User: A histidine on one helix of ClpS, the Clp protease adaptor from Bacteroidota, meets the CDR3 loop of this nanobody.

Target: MIYDVYMEKTKEKTITQEVTGTIDVKDLILFNDDVNTFDYVIGCLVEVCGHTYEQAEQCATIAHLKGKCPIKIGTYEELKPLCDELTRLKLTVSIK

Starting nanobody: EVQLLESGGGLVQPGGSLRLSCAASGFTIGRAAMSWVRQAPGKGPEWVSAITSRDGWTDYADSVKGRFTISRDNSKNTLYLQMNSLRAEDTAVYYCAKIVDLSSGGFDYRGQGTLVTVSS

A model of the two together, with the target as the first chain:
């Protein structure tokens, strides 16, 4: 009887942690800069993020016009390798 | 070499309309992302609208949405800006530009501009 109550609380806590832990979604953000050419940025987004040319051009256009553009959504673990690689390619990016 | 020539500016009353043209040479306008940028007297440049090269996706500054329409005619290698419901705050020199980097404004590849004056 006491054991059954303990097991029910443990299961409830575990389920709650799983639900709350699965909603940690972030944005990878591209910022404008005056160093990289438009075509270079488009190529980086295609190669690193898997965008089509059209998606990459839209993202680069938004970053050019509005200062920044979200380019990918995912967990931190999914976004960090992309962010690190784009940073190595001299783009200005962050995960938020 | 890239050359852009804006035309179609002039004096117009509030509520009026104008269509600006930008004749391009040295490149194919339908293969470049293009923008309209304006500069009011005593102010810095302000982007107005853009159109992407491939799918023709367009965007606008909030201040002109619903009033301005960017378009192009690839057979004439010409970019257009249709401006409706003009207001005094739309008074500026308007430049077309080829987008070449991520910086705002894109002034390195723009024409000489065309003056739009909106006044009673």
């Amino acid at each position: 009887m006491i054991y059954d109550v303990y097991m029910e609380k443990t299961k409830e806590k575990t389920i709650t942690q799983e639900v709350t832990g699965t909603i940690d979604v972030k944005d990878l953000i591209l910022f404008n800069d005056d160093v990289n050419t438009f075509d270079y940025v488009i190529g980086c987004l295609v190669e690193v993020c898997g965008h089509t040319y059209e998606q990459a051009e839209q993202c680069a256009t938004i970053a050019h016009l509005k200062g920044k553009c979200p380019i990918k959504i995912g967990t931190y673990e999914e976004l960090k390798p992309l962010c690190d690689e784009l940073t190595r390619l001299k783009l200005t990016v962050s995960i938020k | 070499e890239v050359q852009l020539l804006e035309s179609g500016g002039g004096l117009v009353q509030p509520g009026g309309s104008l269509r600006l043209s930008c004749a391009a040479s040295g490149f194919t306008i339908g293969r470049a992302a293009m923008s309209w940028v304006r500069q009011a007297p005593g102010k810095g440049p302000e982007w107005v609208s853009a159109i992407t090269s491939r799918d023709g996706w367009t965007d606008y500054a909030d201040s002109v949405k619903g009033r301005f329409t960017i378009s192009r005619d690839n057979s004439k290698n010409t970019l257009y800006l249709q401006m409706n419901s003009l207001r005094a705050e739309d008074t500026a020199v308007y430049y077309c530009a080829k987008i070449v980097d991520l910086s705002s404004g894109g002034f390195d590849y723009r024409g000489q501009g065309t003056l739009v004056t909106v006044s009673s």

How do they fit together?

Advisor: Every structure and binding outcome here is a computational prediction, and none comes from an assay. Numbering each chain sequentially, without an antibody scheme, that histidine is target H64. CDR3 lies between it, target F38 and the target loop around D33, while CDR2 follows the target's helical surface from Y53 to K66. Each round makes swaps in the template, the best nanobody so far.

User: In CDR3, S104 hydrogen-bonds to the backbone of target H64, which G105 only grazes. What's the binding verdict on S104D+G105D?

Advisor: Unfavorable: weaker predicted binding, so the template stays. No reliable pose emerges. Two new negative charges may sit poorly near the target's acidic loop, though neither swap is tested alone.

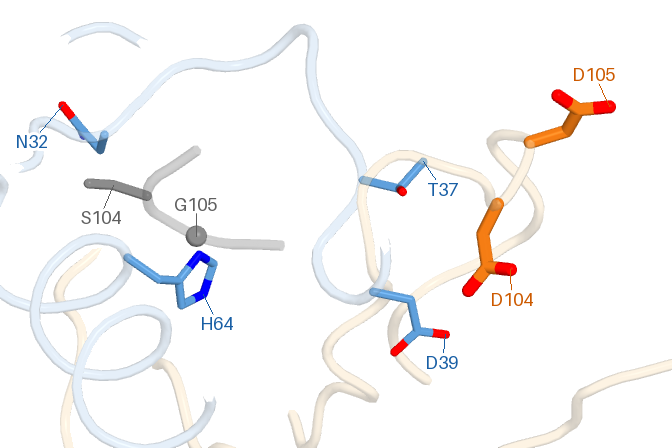
S104D+G105D overlaid on the template's pose, with old side chains gray, new ones orange, and target N32, T37, D39 and H64 blue. These views use one predicted model apiece and draw its polar contacts as dashes; some don't hold up in repeat predictions, and the text doesn't count them.

User: W57 in CDR2 rests against target Q58 and I62; L102 in CDR3 touches target N32, D33, F38, V41 and A60. Is W57Q+L102T going to bind worse?

Advisor: Yes, worse in the prediction, with an uncertain placement. Both swaps trade hydrophobic bulk for smaller polar groups, which probably bury less surface.

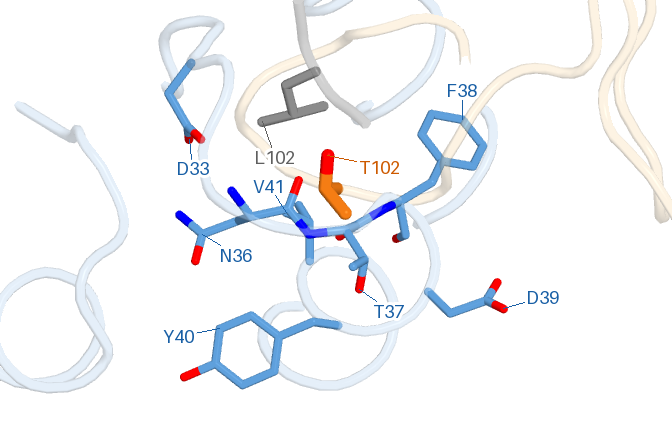
L102T overlaid on the template's pose, near target D33, F38 and V41.

User: In CDR3, D101 hydrogen-bonds through its backbone to target H64, and L102 still reaches target V41 and A60. Characterize the effect of D101G+L102F.

Advisor: Favorable: predicted binding improves, and this becomes the template. G101 keeps the bond. F102 nestles among target L30, F31, N32, V41, A60, A63 and H64, and bonds backbone to backbone with target D33. Binder F107 gains contact with target H64 and L65, while binder A50 leaves that leucine. The ring plausibly fills a largely hydrophobic pocket better, but glycine's flexibility or the removed charge may also contribute.

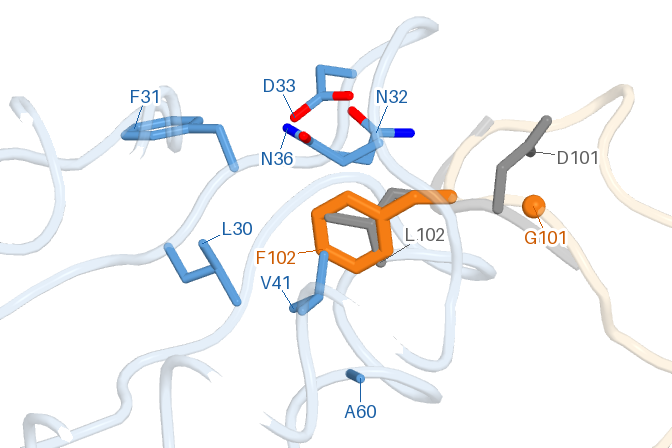
D101G+L102F with target L30, F31, D33, V41 and A60.

User: Binder W57 now covers target Q58, T61 and I62. Should W57S be avoided?

Advisor: Yes, predicted binding drops sharply, and no dependable pose remains. Serine is probably far too small to cover the helix as tryptophan does.

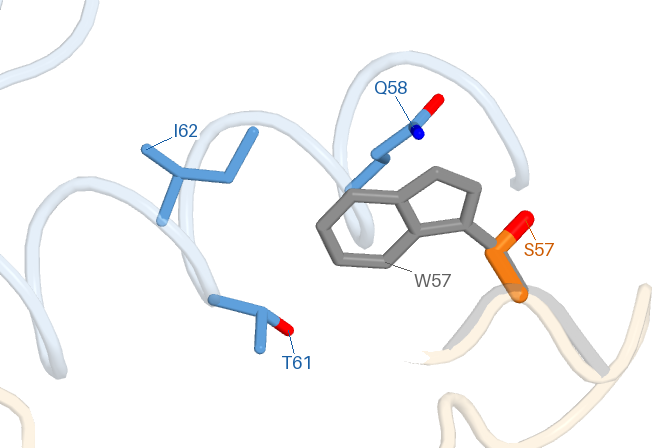
W57S beside target Q58, T61 and I62.

User: In CDR2, T52 touches target E57, while D55 touches target E54 and lies near the like charge of E57. What does T52Y+D55H do to binding?

Advisor: It greatly weakens predicted binding and leaves the pose unresolved. Tyrosine may crowd the helix, outweighing any relief of charge repulsion, but the two effects cannot be separated.

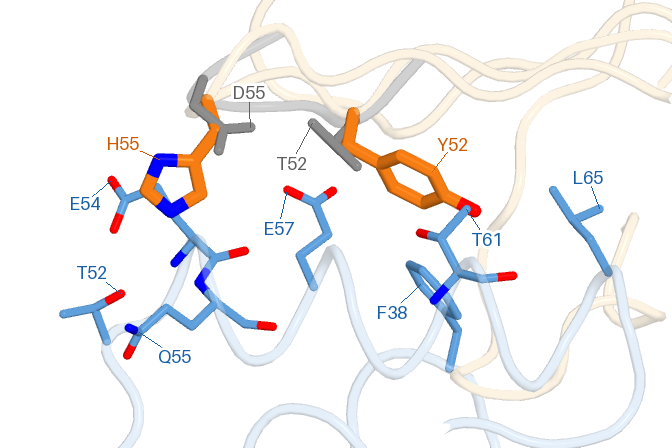
T52Y+D55H overlaid on the template's pose, near target E54, E57 and T61.

User: A33 in CDR1 touches target F38, and D59 in CDR2 forms a salt bridge with target K66. What's the verdict on A33Y+D59T?

Advisor: Unfavorable: much weaker predicted binding, without a trustworthy pose. Tyrosine may not fit alanine's space, and threonine cannot form the salt bridge; either could be responsible.

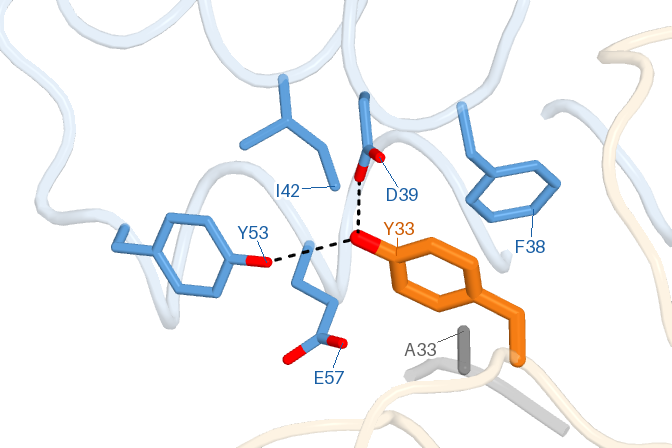
A33Y near target F38, Y53 and E57.

User: Binder W57 lies over target Q58, T61 and I62. S103 in CDR3 hydrogen-bonds to target D34 and, through its backbone, to target H64. Will W57Y+S103I bind worse?

Advisor: Yes, it is predicted to be far worse, and its docking is unclear. Isoleucine has no hydroxyl to offer the aspartate, and tyrosine presents a smaller ring surface, so both may cost something.

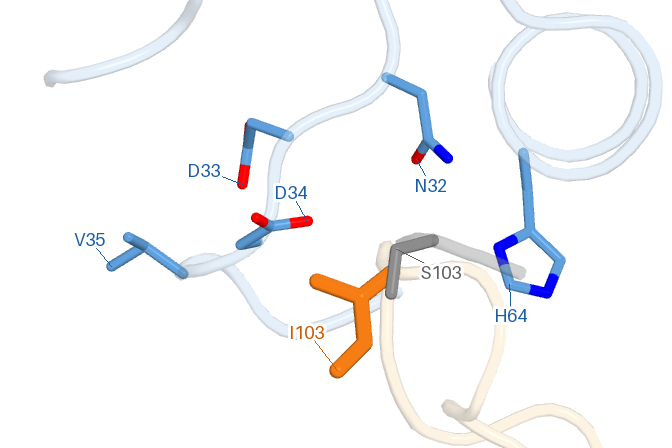
S103I near target D33, D34 and H64.

User: Back to binder A33, which leans on target F38. Characterize the effect of A33I.

Advisor: Unfavorable: computed binding suffers. Isoleucine touches target F38 and E57, and binder D55 gains a hydrogen bond to target Q58. Binder F102 picks up contact with target D33 and F38 but loses its backbone bond to D33. The extra bulk may nudge CDR3 out of position.

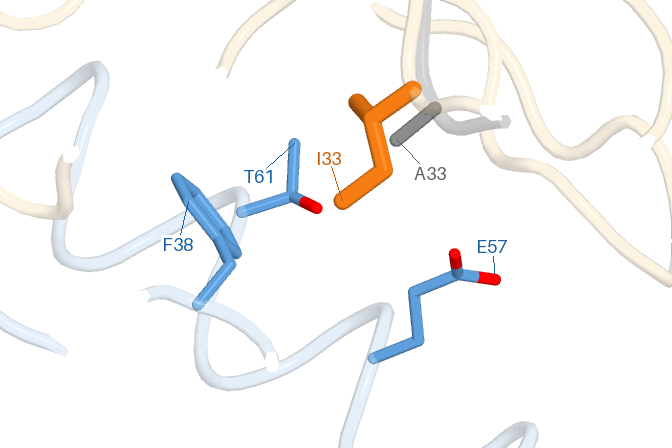
A33I among target F38, E57 and T61.

User: Binder F102 occupies the pocket lined by target L30, F31, V41 and A63. Should F102T be avoided?

Advisor: Yes, predicted binding falls steeply, and the nanobody has no well-defined placement. Short, polar threonine would likely leave much of the pocket empty.

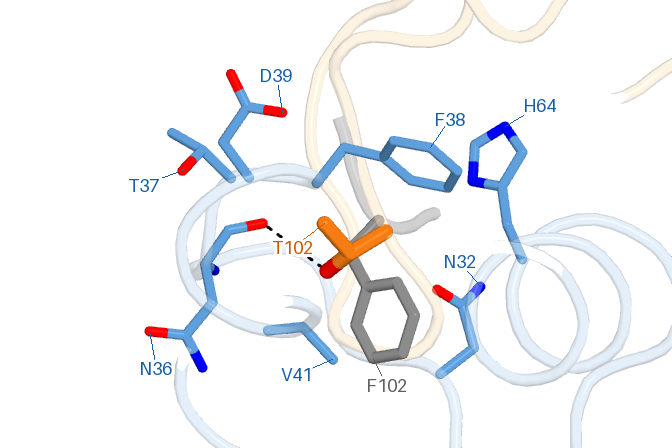
F102T near target N32, F38, V41 and H64.

User: R54 in CDR2 lies against target Y53 and E54. What does R54K do to binding?

Advisor: It weakens predicted binding. Lysine keeps the charge but makes no lasting contact, suggesting that arginine's reach and flat guanidinium group suit this aromatic and acidic patch.

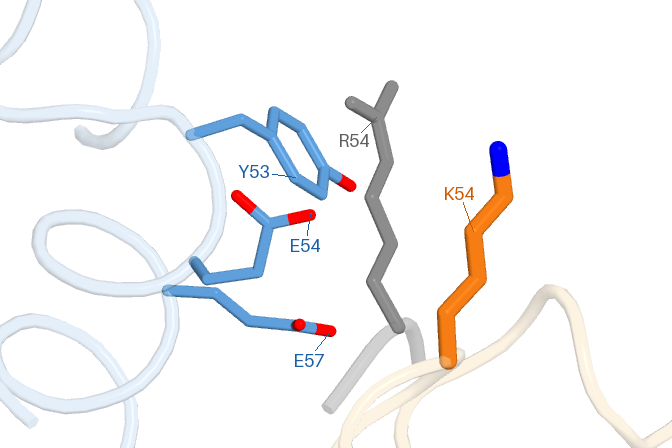
R54K with target Y53, E54 and E57.

User: Binder A33 is again the small residue against target F38. What's the verdict on A33D?

Advisor: Unfavorable: far weaker modelled binding, with no settled pose. A carboxylate is probably costly to bury beside that ring, especially with target E57 nearby.

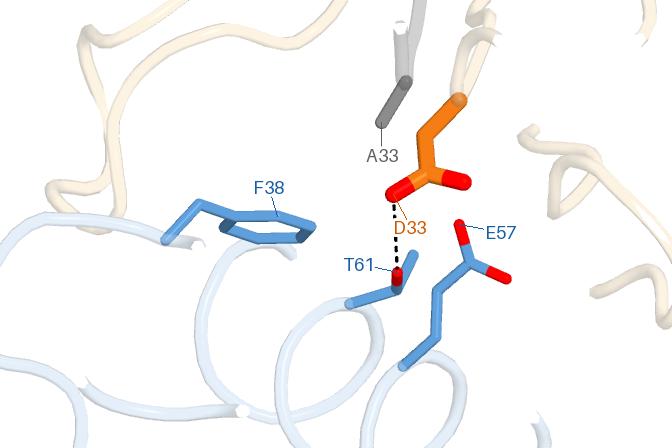
A33D with target F38, E57 and T61.

User: I29 in CDR1 has no consistent contact with the target. Is I29V going to bind worse?

Advisor: No, it is predicted to bind better, and V29 joins the template. Valine makes no consistent contact either, so the interface does not explain the gain. An effect on the shape of CDR1 is one possibility.

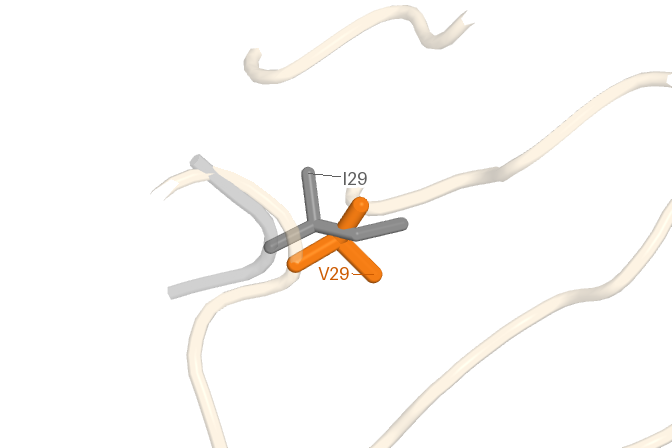
I29V, with no target residue close enough to draw.

User: Binder R54 still meets target Y53 and E54. Characterize the effect of R54Q.

Advisor: Unfavorable: predicted binding suffers badly. Glutamine only brushes target Y53, E54 and E57. Binder F102 touches target D33 but trades its backbone bond there for one to target H64. Taken with lysine's result, this suggests that both arginine's shape and its charge matter.

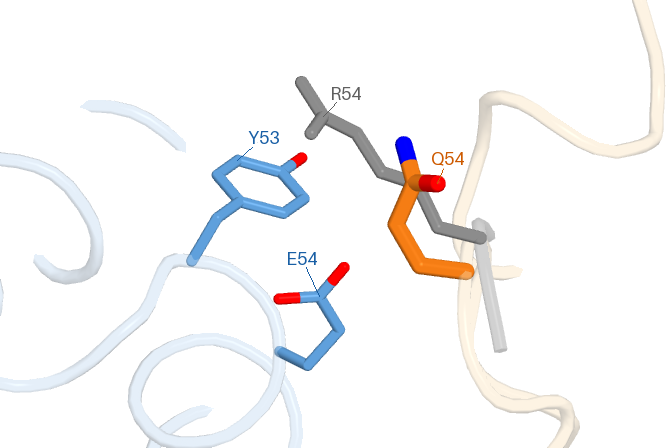
R54Q beside target Y53 and E54.

User: V100 in CDR3 shares a backbone hydrogen bond with target F38. Should V100T be avoided?

Advisor: No, it boosts predicted binding, and the template takes on T100. The same bond persists, so the contacts leave the gain unexplained. Threonine keeps valine's branched shape, and its hydroxyl may better suit a partly exposed spot.

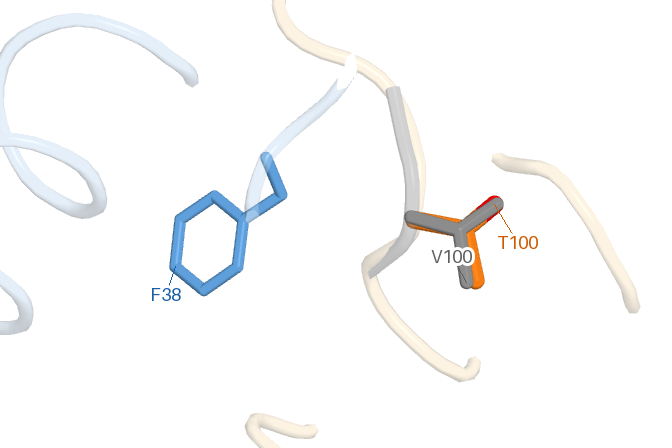
V100T beside target F38.

User: Binder S103 touches and hydrogen-bonds to target D34, while its backbone bonds to target D33 and H64. What does S103H do to binding?

Advisor: It weakens predicted binding considerably. Histidine keeps those backbone bonds and still touches target D34, but the hydrogen bond to it disappears. Binder F102 also switches its backbone bond from target D33 to H64. Serine's compact hydroxyl seems to fit this loop in a way larger groups cannot.

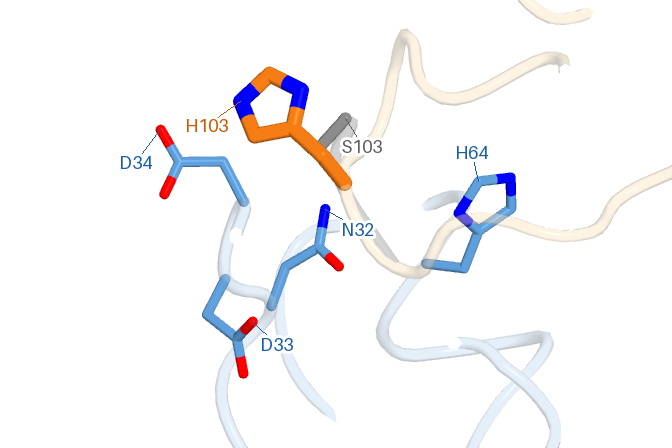
S103H with target N32, D33, D34 and H64.

User: In CDR2, S53 hydrogen-bonds to target E57 through both side chain and backbone, and W57 contacts target Q58 and I62. What's the verdict on S53Y+W57Y?

Advisor: Unfavorable: much weaker predicted binding, and no convincing pose. A bulky ring at binder position 53 may disrupt the bonds to the glutamate, though the other swap could share the blame.

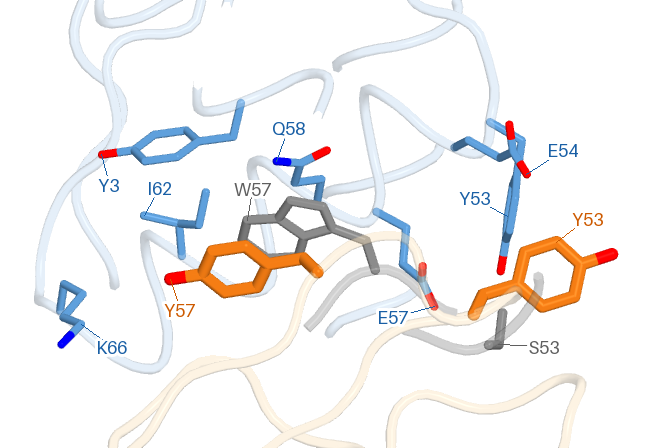
S53Y+W57Y near target E54, E57, Q58 and I62.

User: Take binder W57 alone, against target Q58 and I62. Will W57Y bind worse?

Advisor: Yes, worse by prediction. Tyrosine reaches the same two residues but presumably covers them less fully. The larger losses in the paired rounds hint that S103I and S53Y carry costs of their own.

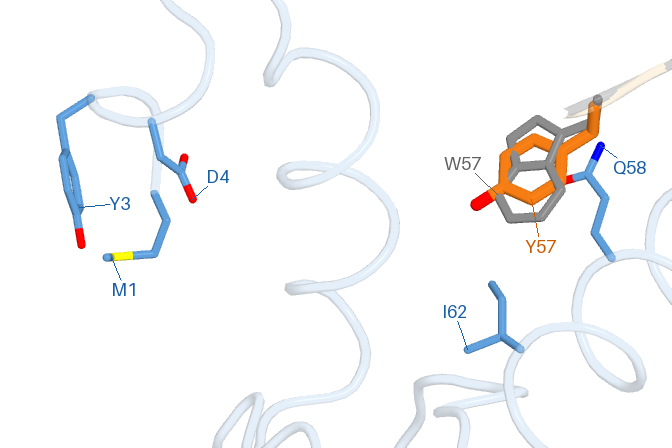
W57Y near target M1, Y3, Q58 and I62.

User: Binder F102 fills its pocket, with backbone bonds now to target D33 and N36. Characterize the effect of F102S.

Advisor: Unfavorable: expected binding suffers heavily, and the pose becomes indeterminate. As with threonine, a small polar group probably cannot replace the buried ring.

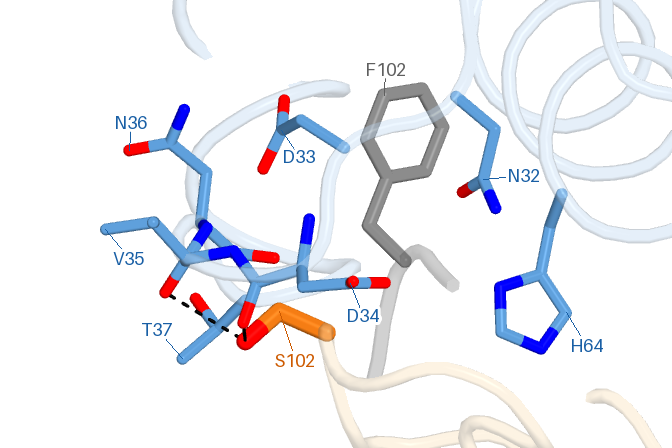
F102S near target N32, D33, N36 and H64.

User: I99 in CDR3 sits against target F38 and H64. Should I99Y be avoided?

Advisor: Yes, predicted binding drops a long way, with no secure placement. The longer, rigid tyrosine may not fit between those two target rings.

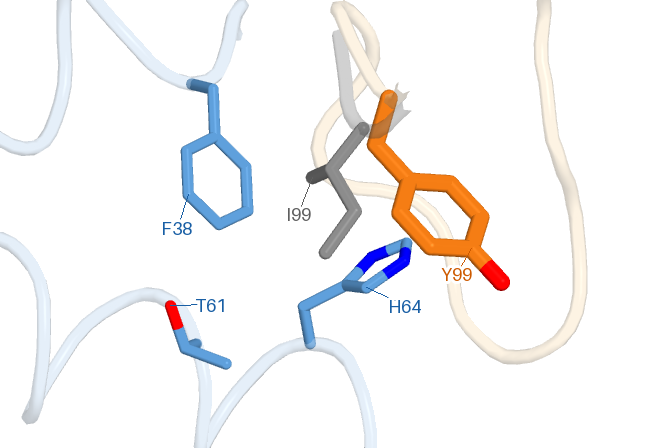
I99Y with target F38, T61 and H64.

User: Which design comes out best overall?

Advisor: The template carrying I29V+V100T+D101G+L102F. It is predicted to bind far better than the starting nanobody, and its interface is modelled with confidence.

Final nanobody: EVQLLESGGGLVQPGGSLRLSCAASGFTVGRAAMSWVRQAPGKGPEWVSAITSRDGWTDYADSVKGRFTISRDNSKNTLYLQMNSLRAEDTAVYYCAKITGFSSGGFDYRGQGTLVTVSS

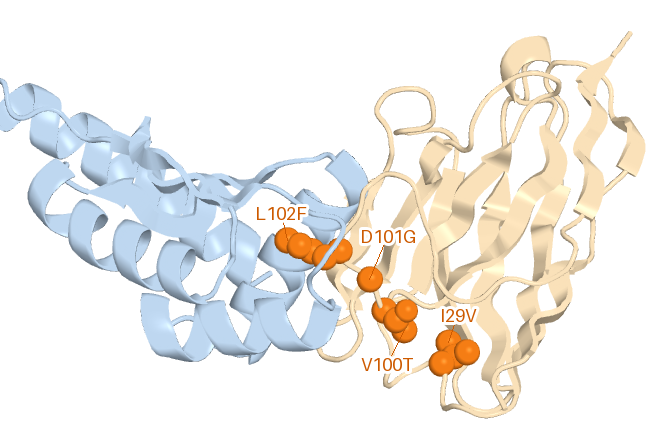
The whole final complex, with the target pale blue, the binder pale orange and the side chains that differ from the start as orange spheres.

User: What does this target want from a binder?

Advisor: The predictions favor a large hydrophobic side chain at binder position 102, with phenylalanine reaching target L30, F31, V41 and A63, although its gain over leucine is seen only together with G101. Around it in CDR3, they favor I99 against target F38 and H64, threonine at 100, and a small serine at 103 to bond with target D34. In CDR1, they prefer alanine at 33 and, for unclear reasons, valine at 29.

In CDR2, they favor arginine at 54 against target Y53 and E54, and tryptophan at 57 across target Q58 and I62; even lysine and tyrosine, respectively, fall short. Binder T52, S53, D55 and the D59 salt bridge to target K66 look worth keeping, though the evidence comes only from paired swaps.

They disfavor small polar residues at binder positions 57 and 102, added bulk at 33, 99 and 103, and new negative charge at 33 or at 104 and 105 together.